# Reading a minibinder's interface with a plant GST domain

The starting design is a 67-residue minibinder with three helices, the third lying along a largely helical surface of its target, a GST C-terminal domain-containing protein from Mesangiospermae. All structures and binding effects here are computed, not measured, and may be mistaken.

Target sequence: MNCYSEDRGSKIFSSFIKFLKSKDPNDGSEQALVDELSSLDQHLKDNGPFINGEAISAADLSLAPKLFHLETCLSHFKGWNVPENLTHVHAYMKLLFEQESFKKTKAEKQYVIAGWEPKVNA

Starting design: MSIQERLELLAKDRQAYLISQGQEGFARSVDQEMKATDLDKYTDKEIRAFYLVMKSDFEEDKKIFSL

Binder helix 3 runs from target L61 and S101, past P65 and K66, to F13 and W116. Helix 2 rests against target Y111, while the binder's loop residue Y42 reaches target E100. Each design is compared with the current lead, initially this starting sequence. Edits always refer to the binder.

## Along helix 3

F65Y is predicted to impair binding. Near the end of helix 3, either ring lies against target G115, so the contacts leave the cost of the added hydroxyl unexplained.

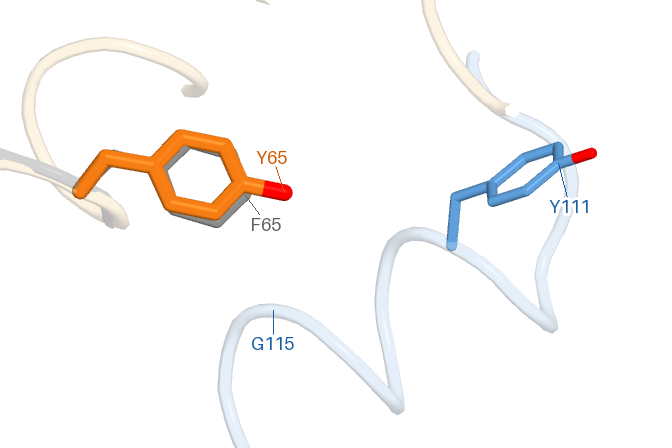
F65Y beside target Y111 and G115, with the old side chain gray, the new one orange and target residues blue. In every panel, a dashed line is a polar contact in that particular model; some don't hold up in repeat predictions, and the text doesn't count them.

With F50M, predicted affinity is about the same, and the current lead stays. Methionine keeps the ring's contacts with target S101 and K104 but not E100, suggesting that a flexible hydrophobic chain can stand in here.

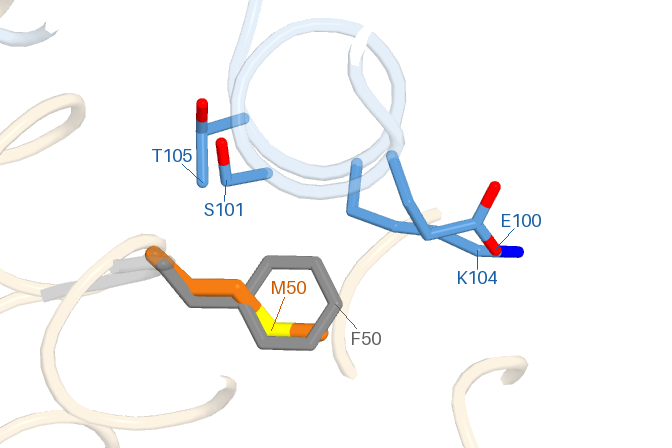
F50M with target E100, S101, K104 and T105.

V53L makes the modelled interaction much weaker. Both side chains touch target L61, P65, S101 and F102, but binder neighbors A49, F50 and S56 lose packing. The longer leucine may wedge the helix away from a snug site.

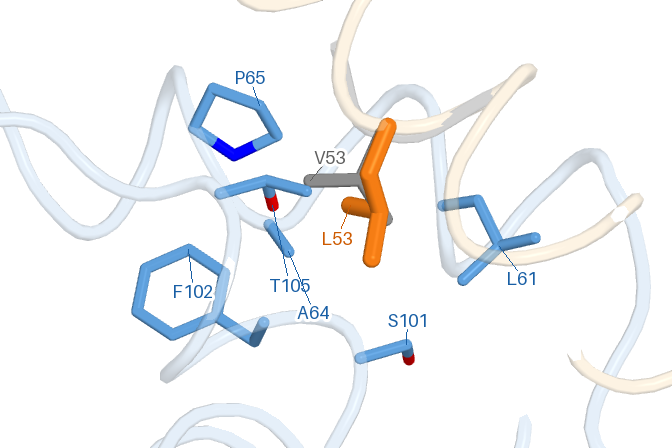
V53L among target L61, P65, S101 and F102.

Pairing A49Y with E59W has a strongly negative predicted effect. A49 originally sits against target L61, and E59 forms a salt bridge with target K66. The new design has no reliable placement; the bulky rings may not fit, but neither can be blamed individually.

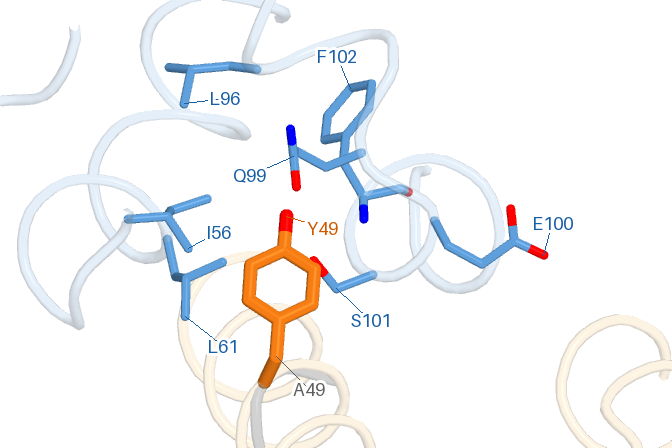
A49Y overlaid on the earlier pose, near target L61, E100 and S101.

## The loop and helices 1 and 2

Predicted affinity is much lower with T37A. This loop threonine only grazes target K104, and alanine makes no lasting contact. Binder E59 and E60 also lose contacts farther away, hinting that the loop influences how helix 3 sits.

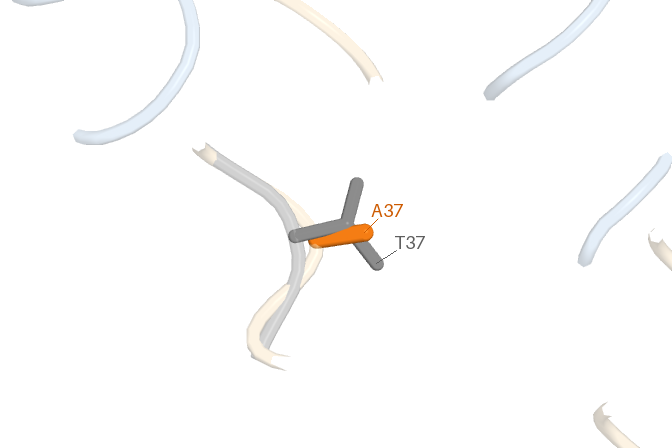
T37A, with the old binder overlaid on the new pose and no target residue close enough to draw.

R14I, in helix 1, is predicted to impair binding severely. Arginine donates a hydrogen bond to the backbone of target T105, whereas the isoleucine design cannot be placed with confidence. Length, charge and hydrogen bonding all change, so that bond need not be the cause.

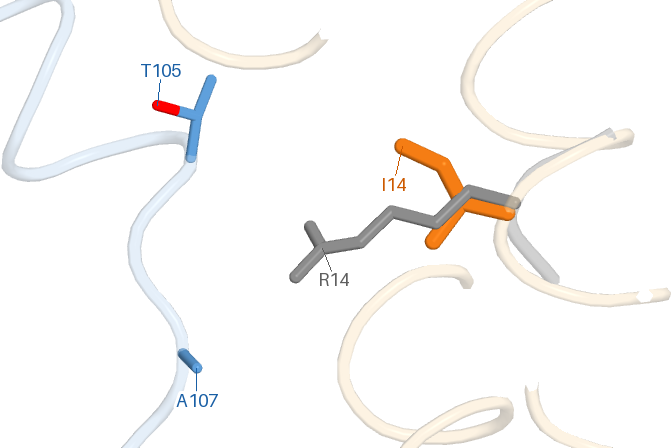
R14I overlaid on the earlier pose, near target T105 and A107.

With F26H in helix 2 and K63I in helix 3, the modelled interaction gets much stronger, and this design becomes the current lead. H26 still touches target A107 and Y111, and I63 still touches target F13. Removing a positive charge near target K66 plausibly helps, though the edits are not tested separately. Binder E60 and L67 gain contacts, while R14's hydrogen bond and E59's salt bridge disappear, suggesting that neither bond is essential.

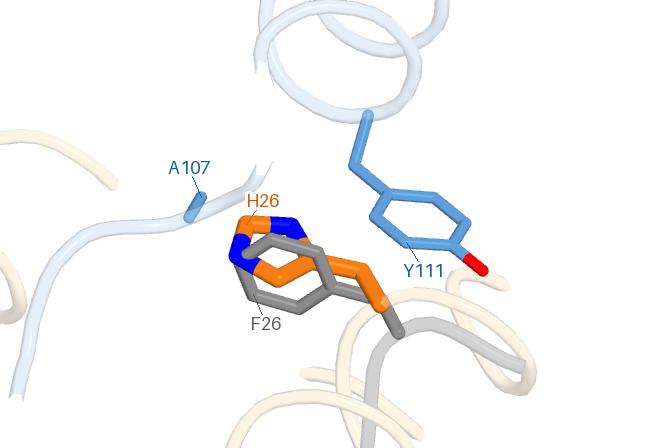
F26H beside target A107 and Y111.

## Helix 3 and the loop before it

I63Y leaves predicted affinity essentially unchanged, so isoleucine stays. Tyrosine trades target F13 for I17 and W116, apparently finding comparable packing on neighboring hydrophobic surface.

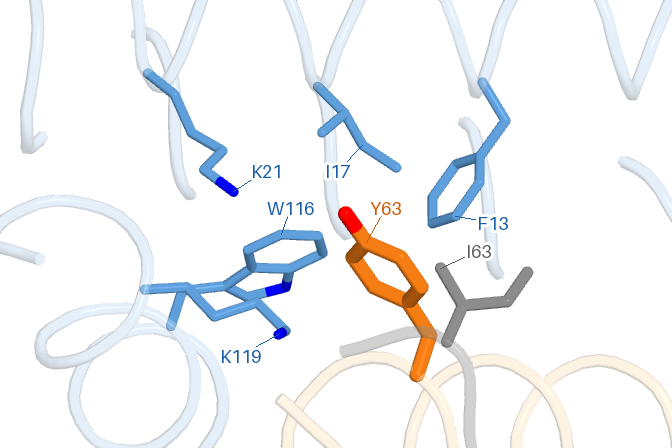
I63Y with target F13, I17 and W116.

The predicted effect of V53T is roughly neutral, and valine is retained. Threonine keeps target S101 and touches P65 in place of L61 and F102. Its shape resembles valine's, so, considered alongside leucine, it suggests that size matters more here than polarity.

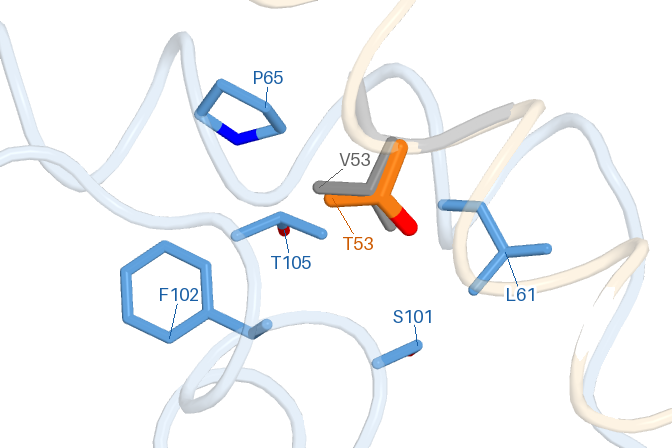
V53T among target L61, P65, S101 and F102.

Y42H lowers predicted affinity. The loop tyrosine both rests against target E100 and hydrogen-bonds to it, while histidine holds no stable contact, probably because it is too short. Binder E33 also loses a salt bridge with target K104.

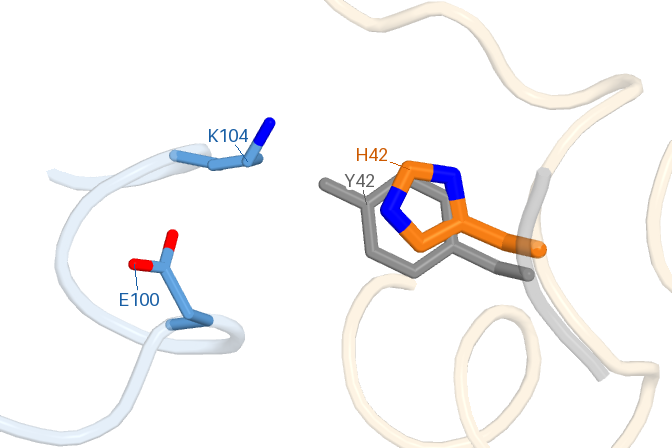
Y42H near target E100 and K104.

The modelled interaction gets far weaker with M54K. This helix 3 methionine merely brushes target T105, yet the lysine design has no dependable bound position. A positive charge may be unwelcome near target K104 and K106, though the contacts do not establish this.

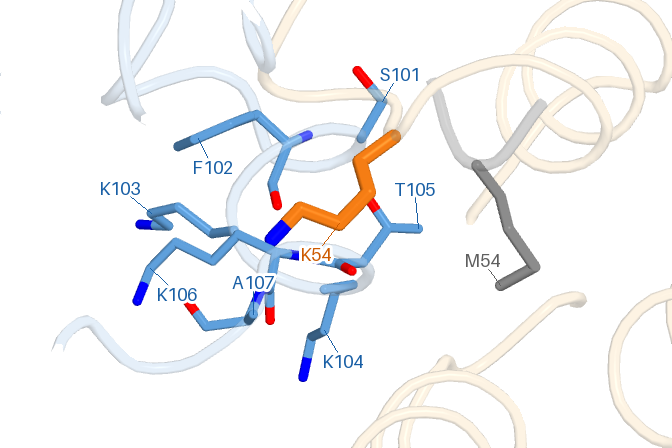
M54K overlaid on the earlier pose, near target K104, T105 and K106.

Together, V53H and S56N are predicted to impair binding greatly. Histidine keeps valine's partners, adds target T105 and hydrogen-bonds to target S101. Asparagine touches only target L61, giving up serine's packing and its hydrogen bonds to target K66 and the S62 backbone. Either larger residue could unseat the helix, and the new bonds do not appear to compensate.

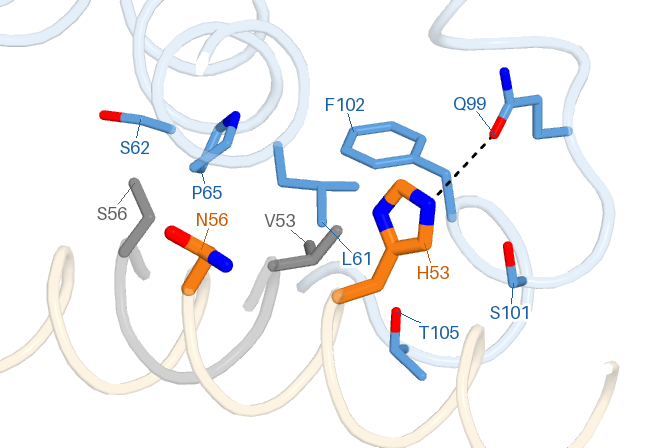
V53H and S56N with target L61, S62, P65, S101 and T105.

For E60Y, the predicted effect is negative. Tyrosine still touches target F13 and K66 and reaches H69, but loses glutamate's contact with target P65 and its salt bridge and backbone hydrogen bond to K66. The broad ring may fit too poorly to repay those losses.

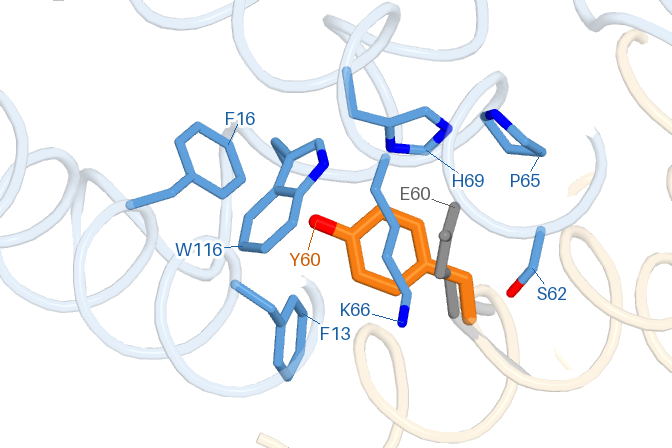
E60Y among target F13, P65, K66 and H69.

## The edges of the interface

A design combining Y42F and F65P has much lower predicted affinity. It yields no trustworthy arrangement on the target. Phenylalanine lacks the hydroxyl for bonding to target E100, while proline removes the ring lying on target G115 and may distort helix 3. Either could be responsible.

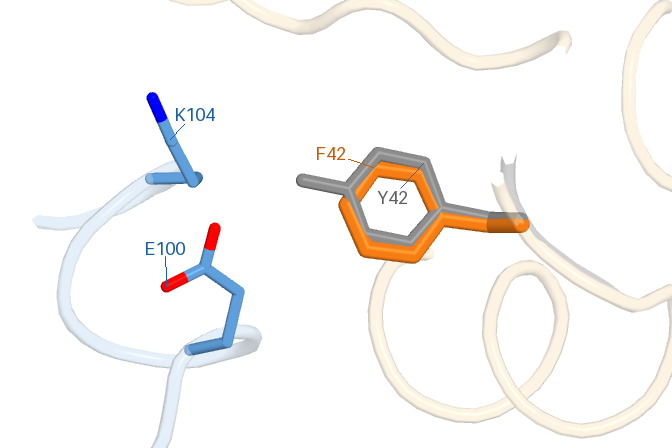
Y42F overlaid on the earlier pose, near target E100 and K104.

S29Q with Y42Q weakens the modelled interaction. On helix 2, Q29 keeps serine's contact with target Y111, packs more widely and hydrogen-bonds to the backbone of target K106 and E108. Q42, however, lets go of target E100. Given Y42H, that loss is the likelier cause.

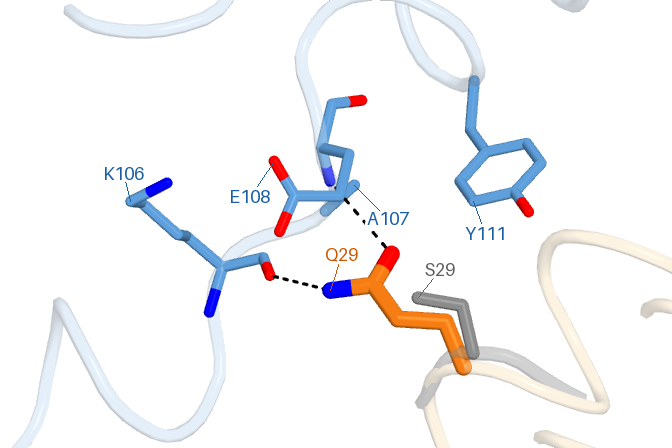
S29Q beside target K106, A107, E108 and Y111.

T37I is predicted to improve binding and joins the current lead. Isoleucine settles against target K104, which threonine only skims, and binder E33 moves from that lysine to target T105. Alanine, threonine and isoleucine rank in order of size, consistent with better coverage of the lysine's hydrocarbon stem.

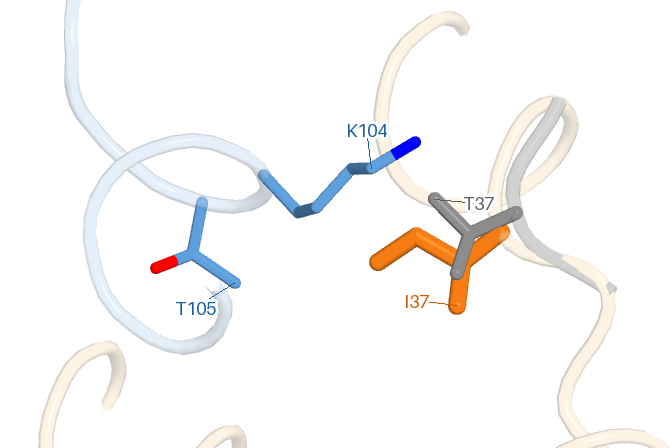
T37I beside target K104 and T105.

## The surface around target K66

E60I raises predicted affinity and is carried forward. Isoleucine keeps target F13, P65 and K66 and adds H69, although glutamate's polar bonds to K66 vanish, as does the one from binder S56. Unlike tyrosine, it touches target P65 and H69 together, suggesting that compact hydrophobic packing can outweigh a salt bridge.

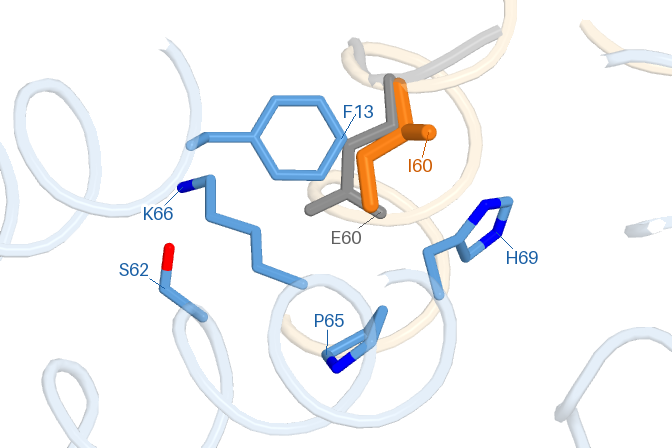
E60I among target F13, P65, K66 and H69.

## The whole interface

The best design carries F26H, T37I, E60I and K63I. Its interface is confidently modelled, and its predicted affinity is much higher than the starting design's.

Final design: MSIQERLELLAKDRQAYLISQGQEGHARSVDQEMKAIDLDKYTDKEIRAFYLVMKSDFEIDKIIFSL

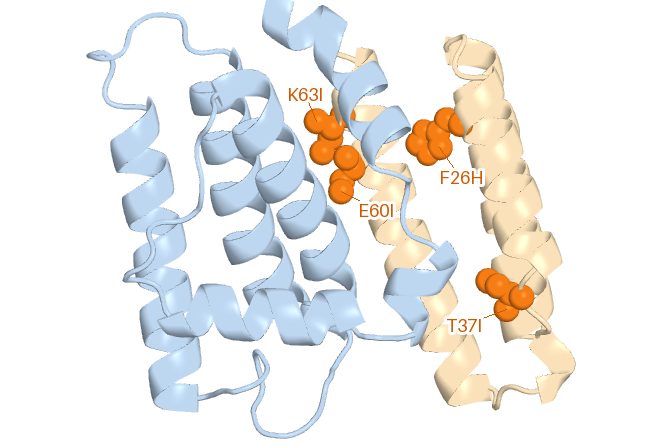
The final complex, with the target pale blue, the binder pale orange and side chains that differ from the start as orange spheres.

The predictions favor a closely seated helix 3, with valine or threonine at binder position 53, serine retained at 56, and phenylalanine or methionine at 50. Toward target F13 and W116, they favor a compact hydrophobic residue at 60, isoleucine or tyrosine at 63, and phenylalanine at 65. In the loop, they prefer isoleucine at 37 against target K104 and tyrosine at 42 to reach target E100.

They argue against extra bulk at binder position 53, tyrosine at 60 or 65, lysine at 54, isoleucine in place of R14, and shorter side chains at 37 or 42.